The target was a GNAT superfamily N-acetyltransferase from Haloferula.

Target sequence: MAEVQVREANAGDAEVLVSLLGQMGYPNASAQVAQRLDQYASTGGRVWVACAGGEVIGFLSFHTQACFHATETLGRITAMCVDGSRRRSGAGRELIRMMEKYAREVGCLRVEVTSGEHRSHEAHRFYEGNGYVRKSVRFVKSLE

Starting minibinder sequence: SSAEEAMAGFDEEQRAMFFRFAEFYEQGGEKQIREFLRKVGNPEVKEVIETALRYGEREKARRQ

Predicted starting complex, target first:
């Protein structure tokens, strides 16, 4: 069984990231993704990819956020996807592990992720299985 | 509108997704949308993409 390895994403990953983002409901052009990787990195974000047998099969994007109310850096998973054909490979867990290692290194005391109420119970079970706890309700308002 | 009819029953998040795919279709993305659809595992996401694809096909045919 091929072991899953995690590394930082680079511009060469743009095409596979387009496929994964489309699977999440976000169609993109390859050039847009390559540009977004650069923009994301320039503001302190990180994107990792999970590889099995040299093939990228998943990604996780992460960003830190300063808190005004306390001396604290908050970590936030901004997107995560494992290729639909590779869901049982352990890639999601390995992505989480790498991200949490980085988050600790940069001083985050906790990491947050938003899971929409329309998401499958599978996504909720995945995060709970990785030690995440449901804590709050998200309110959203359109400013159009 | 025919877009509003296509989105009947979609919530705000589903409507946003529908418009993203409909716009992508108009930009020539039909082949890529079909590739995404083959890999999508989430049935709610799949339904929205399928709806957007049918809508894009109807709009393309109407322009002929």

All structures and binding effects described here were predicted by computation, not measured in a laboratory.

Variant 1 changed binder Phe24 to Trp and Lys39 to Asn. All told, it was predicted to bind far more weakly than the starting design, which remained the lead. Phe24, in helix 2, had packed against target Pro27 and Asn28, and Lys39, in helix 3, against target Gln23. No reliable complex emerged, so the new contacts were unknown.

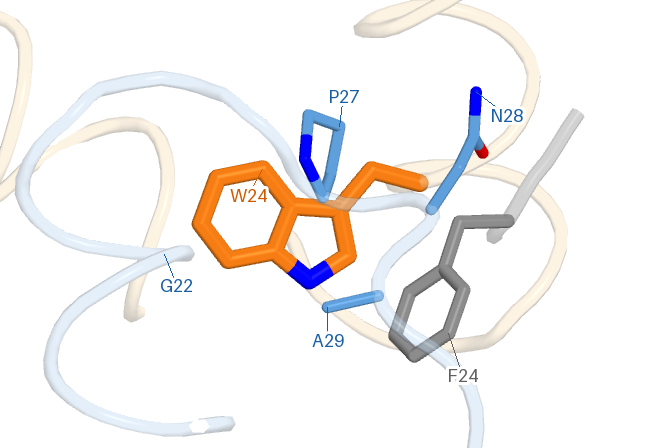
Phe24 to Trp near target Pro27 and Asn28, with the old side chain gray, the new one orange and target residues blue. These views use one predicted model apiece and draw its polar contacts as dashes; some don't hold up in repeat predictions, and the text doesn't count them.

Variant 2 changed Glu44 to Asp and Ile49 to Lys, both in helix 4. According to the prediction, it bound far worse than the current lead. The original residues had only grazed target His118 and Gly22, respectively, and the variant could not be placed with confidence. Lysine may have disturbed hydrophobic packing around position 49.

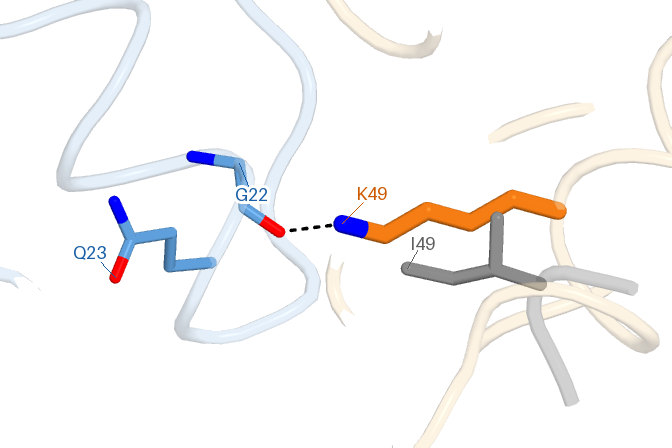
Ile49 to Lys near target Gly22 and Gln23.

Variant 3 changed Phe36 to Trp, Asn42 to Asp and Ile49 to Met. Versus the current lead, it was probably the stronger binder, and it was carried forward. Trp36, in helix 3, covered the same target residues as phenylalanine (Val18, Ser19, Gly22 and Pro27), perhaps more fully with its larger ring. Positions 42 and 49 still made little or no contact. Binder Val45 gained packing on target Met24, while binder Phe24 lost target Asn28. No single replacement could be credited.

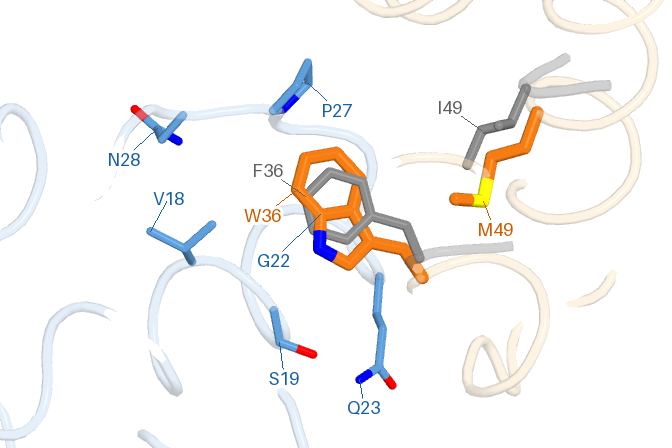
Phe36 to Trp and Ile49 to Met near target Val18, Ser19, Gly22 and Pro27.

Variant 4 changed Glu13 to Trp and Glu30 to Ala. Binding was expected to be weaker than the current lead's. Position 13, in helix 2, traded a salt bridge with target Arg138 for packing on target His118, while position 30 had no steady contact either way. Binder Trp36 gained hydrogen bonds to the backbone of target Val18 and Ser19, but binder Val40 lost its packing on target Gln23. These mixed changes offered no clear cause.

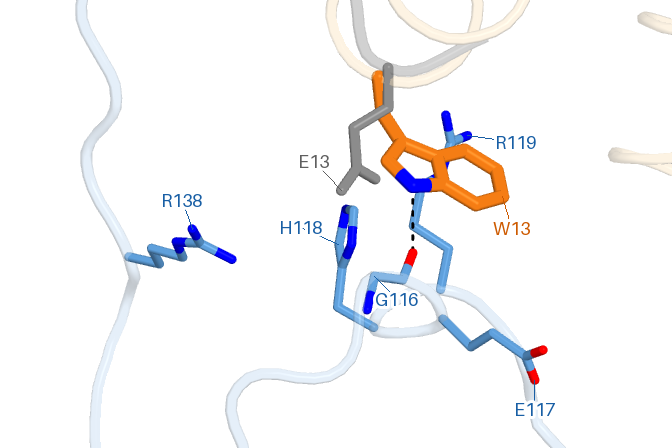
Glu13 to Trp near target His118, Arg119 and Arg138.

Variant 5 changed Glu30 to Ala, Gln32 to Glu and Glu44 to His. Relative to the current lead, predicted binding improved, and all three replacements were kept. Position 30 stayed off the target, position 32 lost a marginal contact with target Asn28, and position 44 brushed target His118 instead of Arg119. The contacts did not explain the gain.

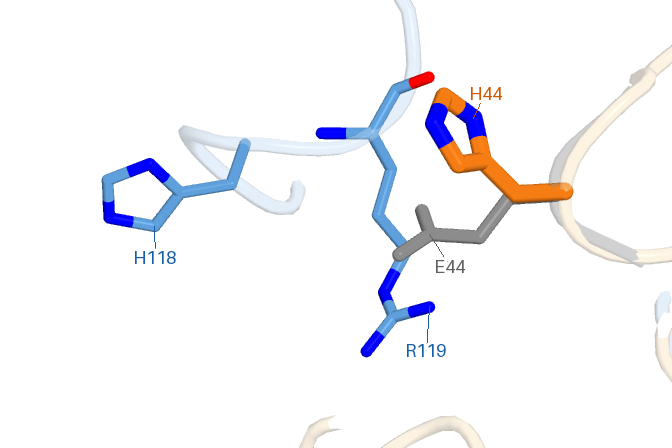
Glu44 to His near target His118 and Arg119.

Variant 6 changed both Lys39 and Val40 to Leu. The computed strength of binding shrank sharply, and the lead stood. Both leucines still packed on target Gln23, but position 39 lost a backbone-to-backbone hydrogen bond with target Gly84, and binder Val45 came away from target Met24. The leucines may have shifted helix 3 and the loop after it.

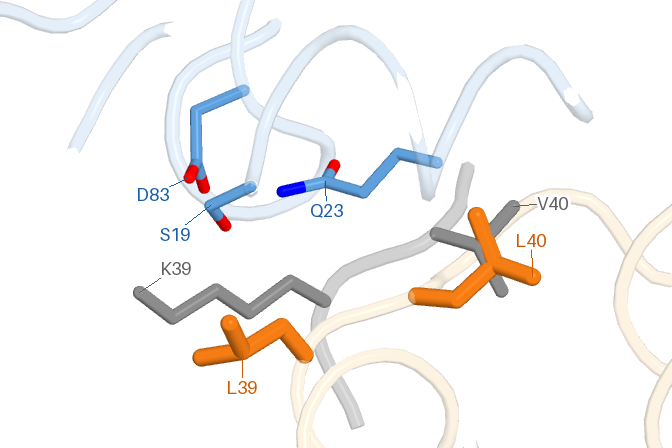
Lys39 to Leu and Val40 to Leu near target Ser19, Gln23 and Asp83.

Variant 7 changed Glu13 to Lys, Gln14 to His and Phe21 to Met. Overall, it was predicted to bind more weakly than the current lead. Glu13 had by then formed a salt bridge with target Arg119, which the like-charged lysine could not keep. Lys13 and His14 only skimmed the target. Met21 retained the packing on target Gly25 and Pro27, but binder Arg20, Trp36 and Val45 lost contact with target Pro27, Val18 and Met24, respectively, suggesting a looser fit.

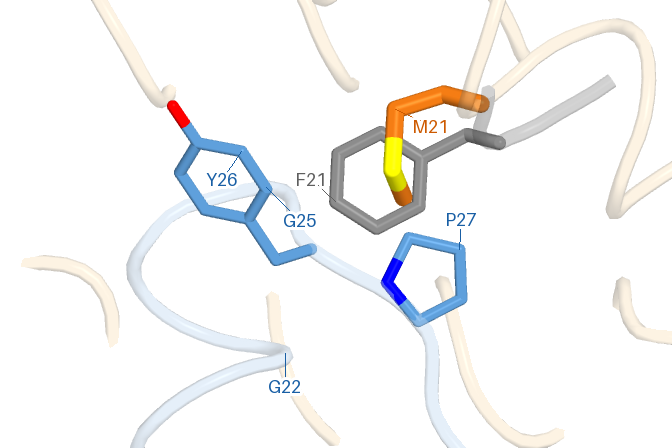
Phe21 to Met near target Gly25 and Pro27.

Variant 8 changed Gln14 to Glu, Lys39 to Asn and Asp42 to Asn. According to the prediction, it bound worse than the current lead. Asn39 preserved the contacts with target Gln23 and Gly84, position 14 made no steady contact, and binder Asp11 gained a hydrogen bond to target His118. Asp42 had lain at the edge of target Arg87 and Arg119, so removing its negative charge may have cost some attraction.

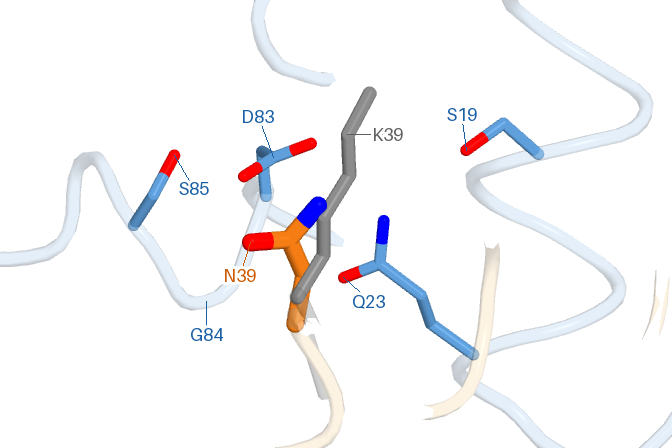
Lys39 to Asn near target Gln23, Asp83 and Gly84.

Variant 9 changed Glu13 to Trp and Val40 to Thr. Versus the current lead, it was probably the stronger binder, and it took over. Trp13 gave up the salt bridge with target Arg119 to pack on target His118. Thr40, similar in shape to valine but bearing a hydroxyl, kept the packing on target Gln23 and added a hydrogen bond to its backbone. Trp13 had also appeared in variant 4, so its value may have depended on the accompanying residues.

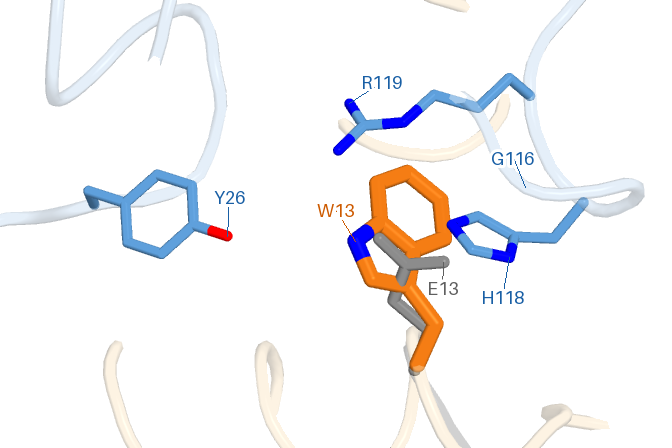
Glu13 to Trp near target Tyr26, His118 and Arg119.

Variant 10 changed Trp13 to Leu, Phe24 to Arg and Lys39 to Leu. Binding was expected to be far weaker than the current lead's, and no dependable arrangement was found. The replacements removed aromatic rings from target His118 and from target Pro27 and Asn28, and altered the side chain on target Gln23. Their effects could not be separated.

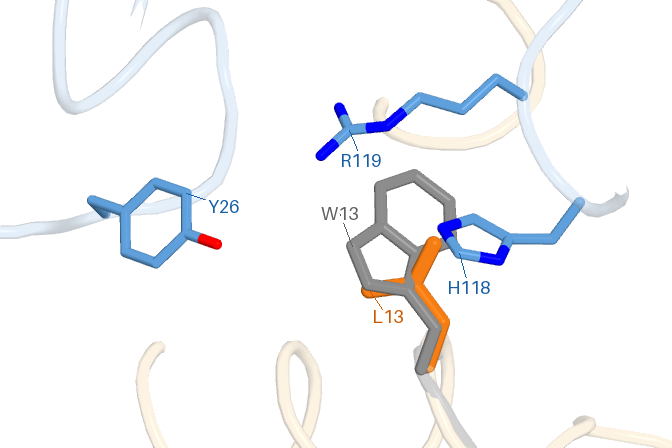
Trp13 to Leu near target Tyr26 and His118, with the variant laid onto the earlier design's pose.

Variant 11 changed both Phe21 and Trp36 to Tyr. Relative to the current lead, predicted binding deteriorated greatly. Tyr21 kept its packing and added hydrogen bonds to the backbone of target Gly22 and Gly25, but the smaller Tyr36 no longer reached target Val18 or Pro27. Binder Met49 displaced Thr40 in packing on target Gln23, and binder Val45 lost target Met24. The new hydrogen bonds apparently could not offset the lost packing.

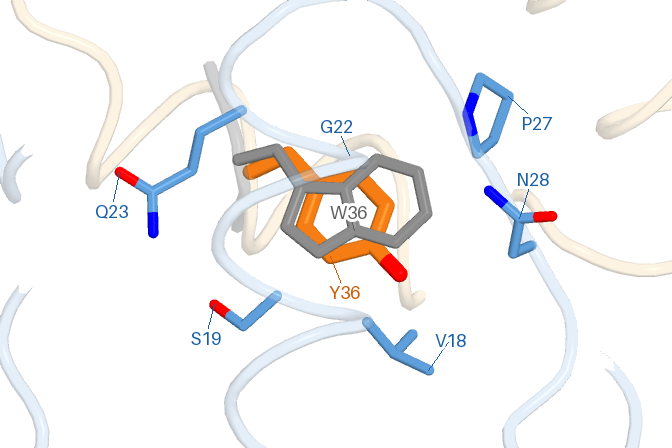
Trp36 to Tyr near target Val18, Ser19, Gly22 and Pro27.

Variant 12 changed Met17 to Ala and Thr51 to Ala. The computed strength of binding grew, and this became the current lead. Met17, in helix 2, had packed on target Gly25, which alanine hardly reached. Binder Trp13, one turn away, now packed on target Gly25 and Tyr26 and hydrogen-bonded to Tyr26, suggesting that the shorter side chain had made room for it. Position 51 had no steady contact, although its contribution was not isolated.

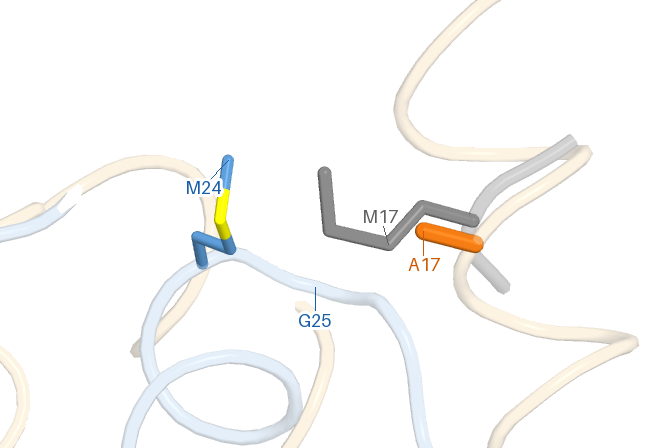
Met17 to Ala near target Met24 and Gly25.

Variant 13 changed Arg20 to Leu, Phe21 to Ile and Lys39 to Tyr. All told, it was predicted to bind far more weakly than the current lead, with no trustworthy complex. Arg20 had hydrogen-bonded to the backbone of target Gly25 and packed on target Tyr26 and Pro27. Leucine's side chain cannot form that bond, and isoleucine lacks the flat ring that Phe21 had laid on target Gly25 and Pro27. The contact of Lys39 with target Gln23 was also at stake.

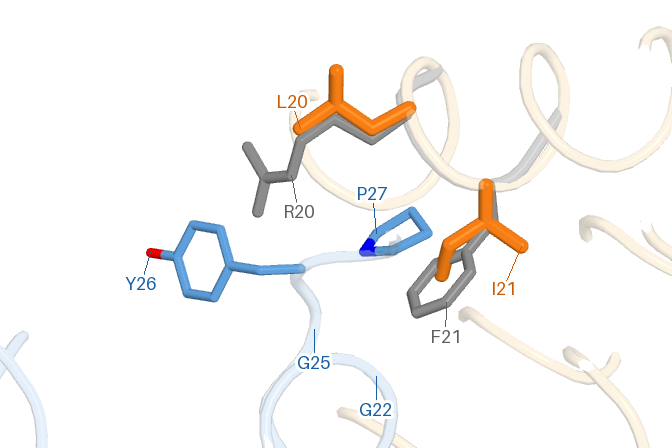
Arg20 to Leu and Phe21 to Ile near target Gly25, Tyr26 and Pro27, with the variant laid onto the earlier design's pose.

Variant 14 changed Glu12 to Pro, Trp13 to Glu and Ala30 to Glu. According to the prediction, it bound worse than the current lead. Glu13 restored the salt bridge with target Arg119 but surrendered all of tryptophan's contacts with target Gly25, Tyr26 and His118. This was plausibly a poor exchange, although positions 12 and 30, both off the interface, could have acted indirectly.

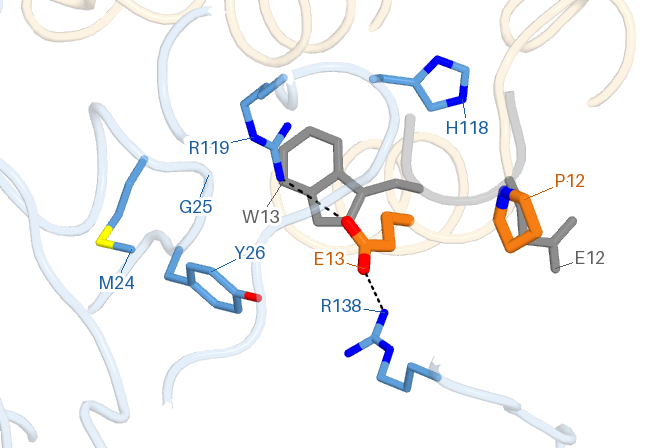
Trp13 to Glu and Glu12 to Pro near target Gly25, Tyr26, His118 and Arg119.

Variant 15 changed Arg20 to Ile, Phe21 to Val and Asp42 to Tyr. Versus the current lead, it was probably a far weaker binder, and its placement was uncertain. Shorter, branched side chains replaced the pair on target Gly25 to Pro27, and tyrosine could not maintain the salt bridge that Asp42 had by then formed with target Arg119. Any of these changes may have contributed.

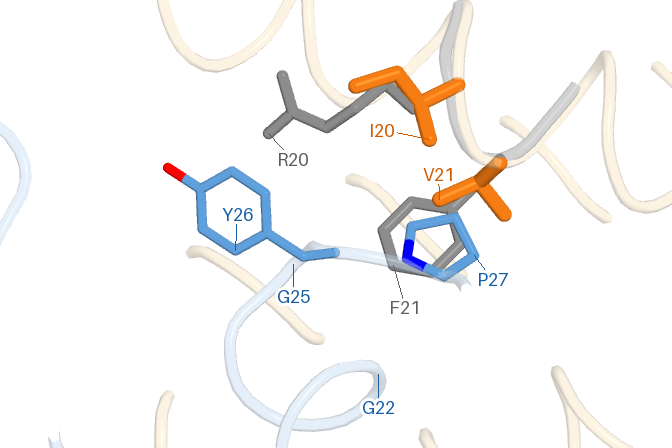
Arg20 to Ile and Phe21 to Val near target Gly25, Tyr26 and Pro27, with the variant laid onto the earlier design's pose.

Variant 16 changed Lys39 to Met and Val45 to Ser. Binding was expected to be far weaker than the current lead's. Met39 still packed on target Gln23, but the small, polar Ser45 only grazed target Gln23, Met24 and Gly25, where valine had packed on the latter two. That loss was a plausible cause, though removal of the lysine's charge could also have mattered.

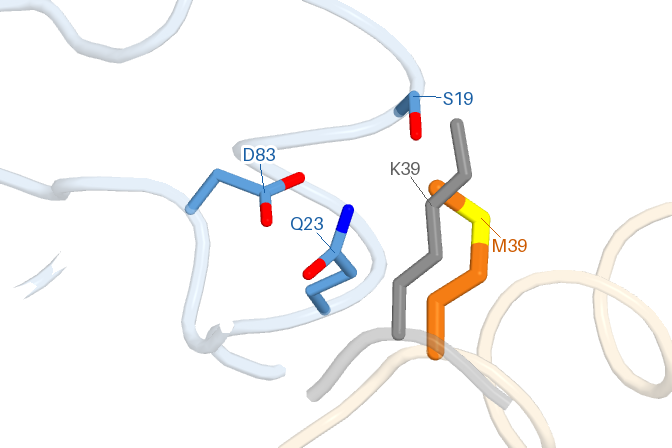
Lys39 to Met near target Ser19, Gln23 and Asp83.

Variant 12 was the best design overall, with a confidently modelled interface and far stronger predicted binding than the starting design. It combined the replacements from variants 3, 5, 9 and 12.

Final sequence: SSAEEAMAGFDEWQRAAFFRFAEFYEQGGAKEIREWLRKTGDPHVKEVMEAALRYGEREKARRQ

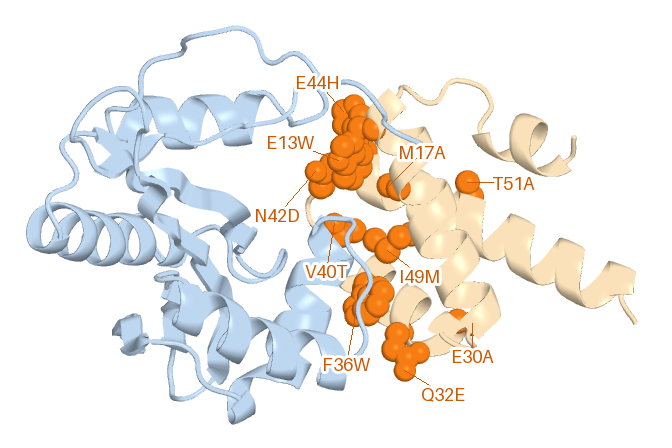
The final complex, with the target pale blue, the binder pale orange and side chains that differ from the start shown as orange spheres.

The predictions favored broad coverage of the target's helix and loop from Val18 to Asn28, where Gly22 and Gly25 leave room for large rings. Binder Phe21 and Phe24 covered target Pro27, Trp36 reached from there to target Val18, and Trp13 spanned target Gly25, Tyr26 and His118 with a small Ala17 beside it. Hydrophobic Val45 sat on target Met24 and Gly25, and the long Lys39 on target Gln23.

Favored polar side chains had specific partners. Binder Arg20, Thr40 and His44 hydrogen-bonded to the backbone of target Gly25, Gln23 and His118, respectively, and acidic Asp42 paired with target Arg119.

The predictions disfavored variants with aliphatic residues at binder position 20, a polar residue at 45, lysine at 49, tyrosines at 21 and 36, or any tested replacement of Phe21, Phe24, Lys39 or Asp42. Because every variant combined replacements, these preferences remained inferences.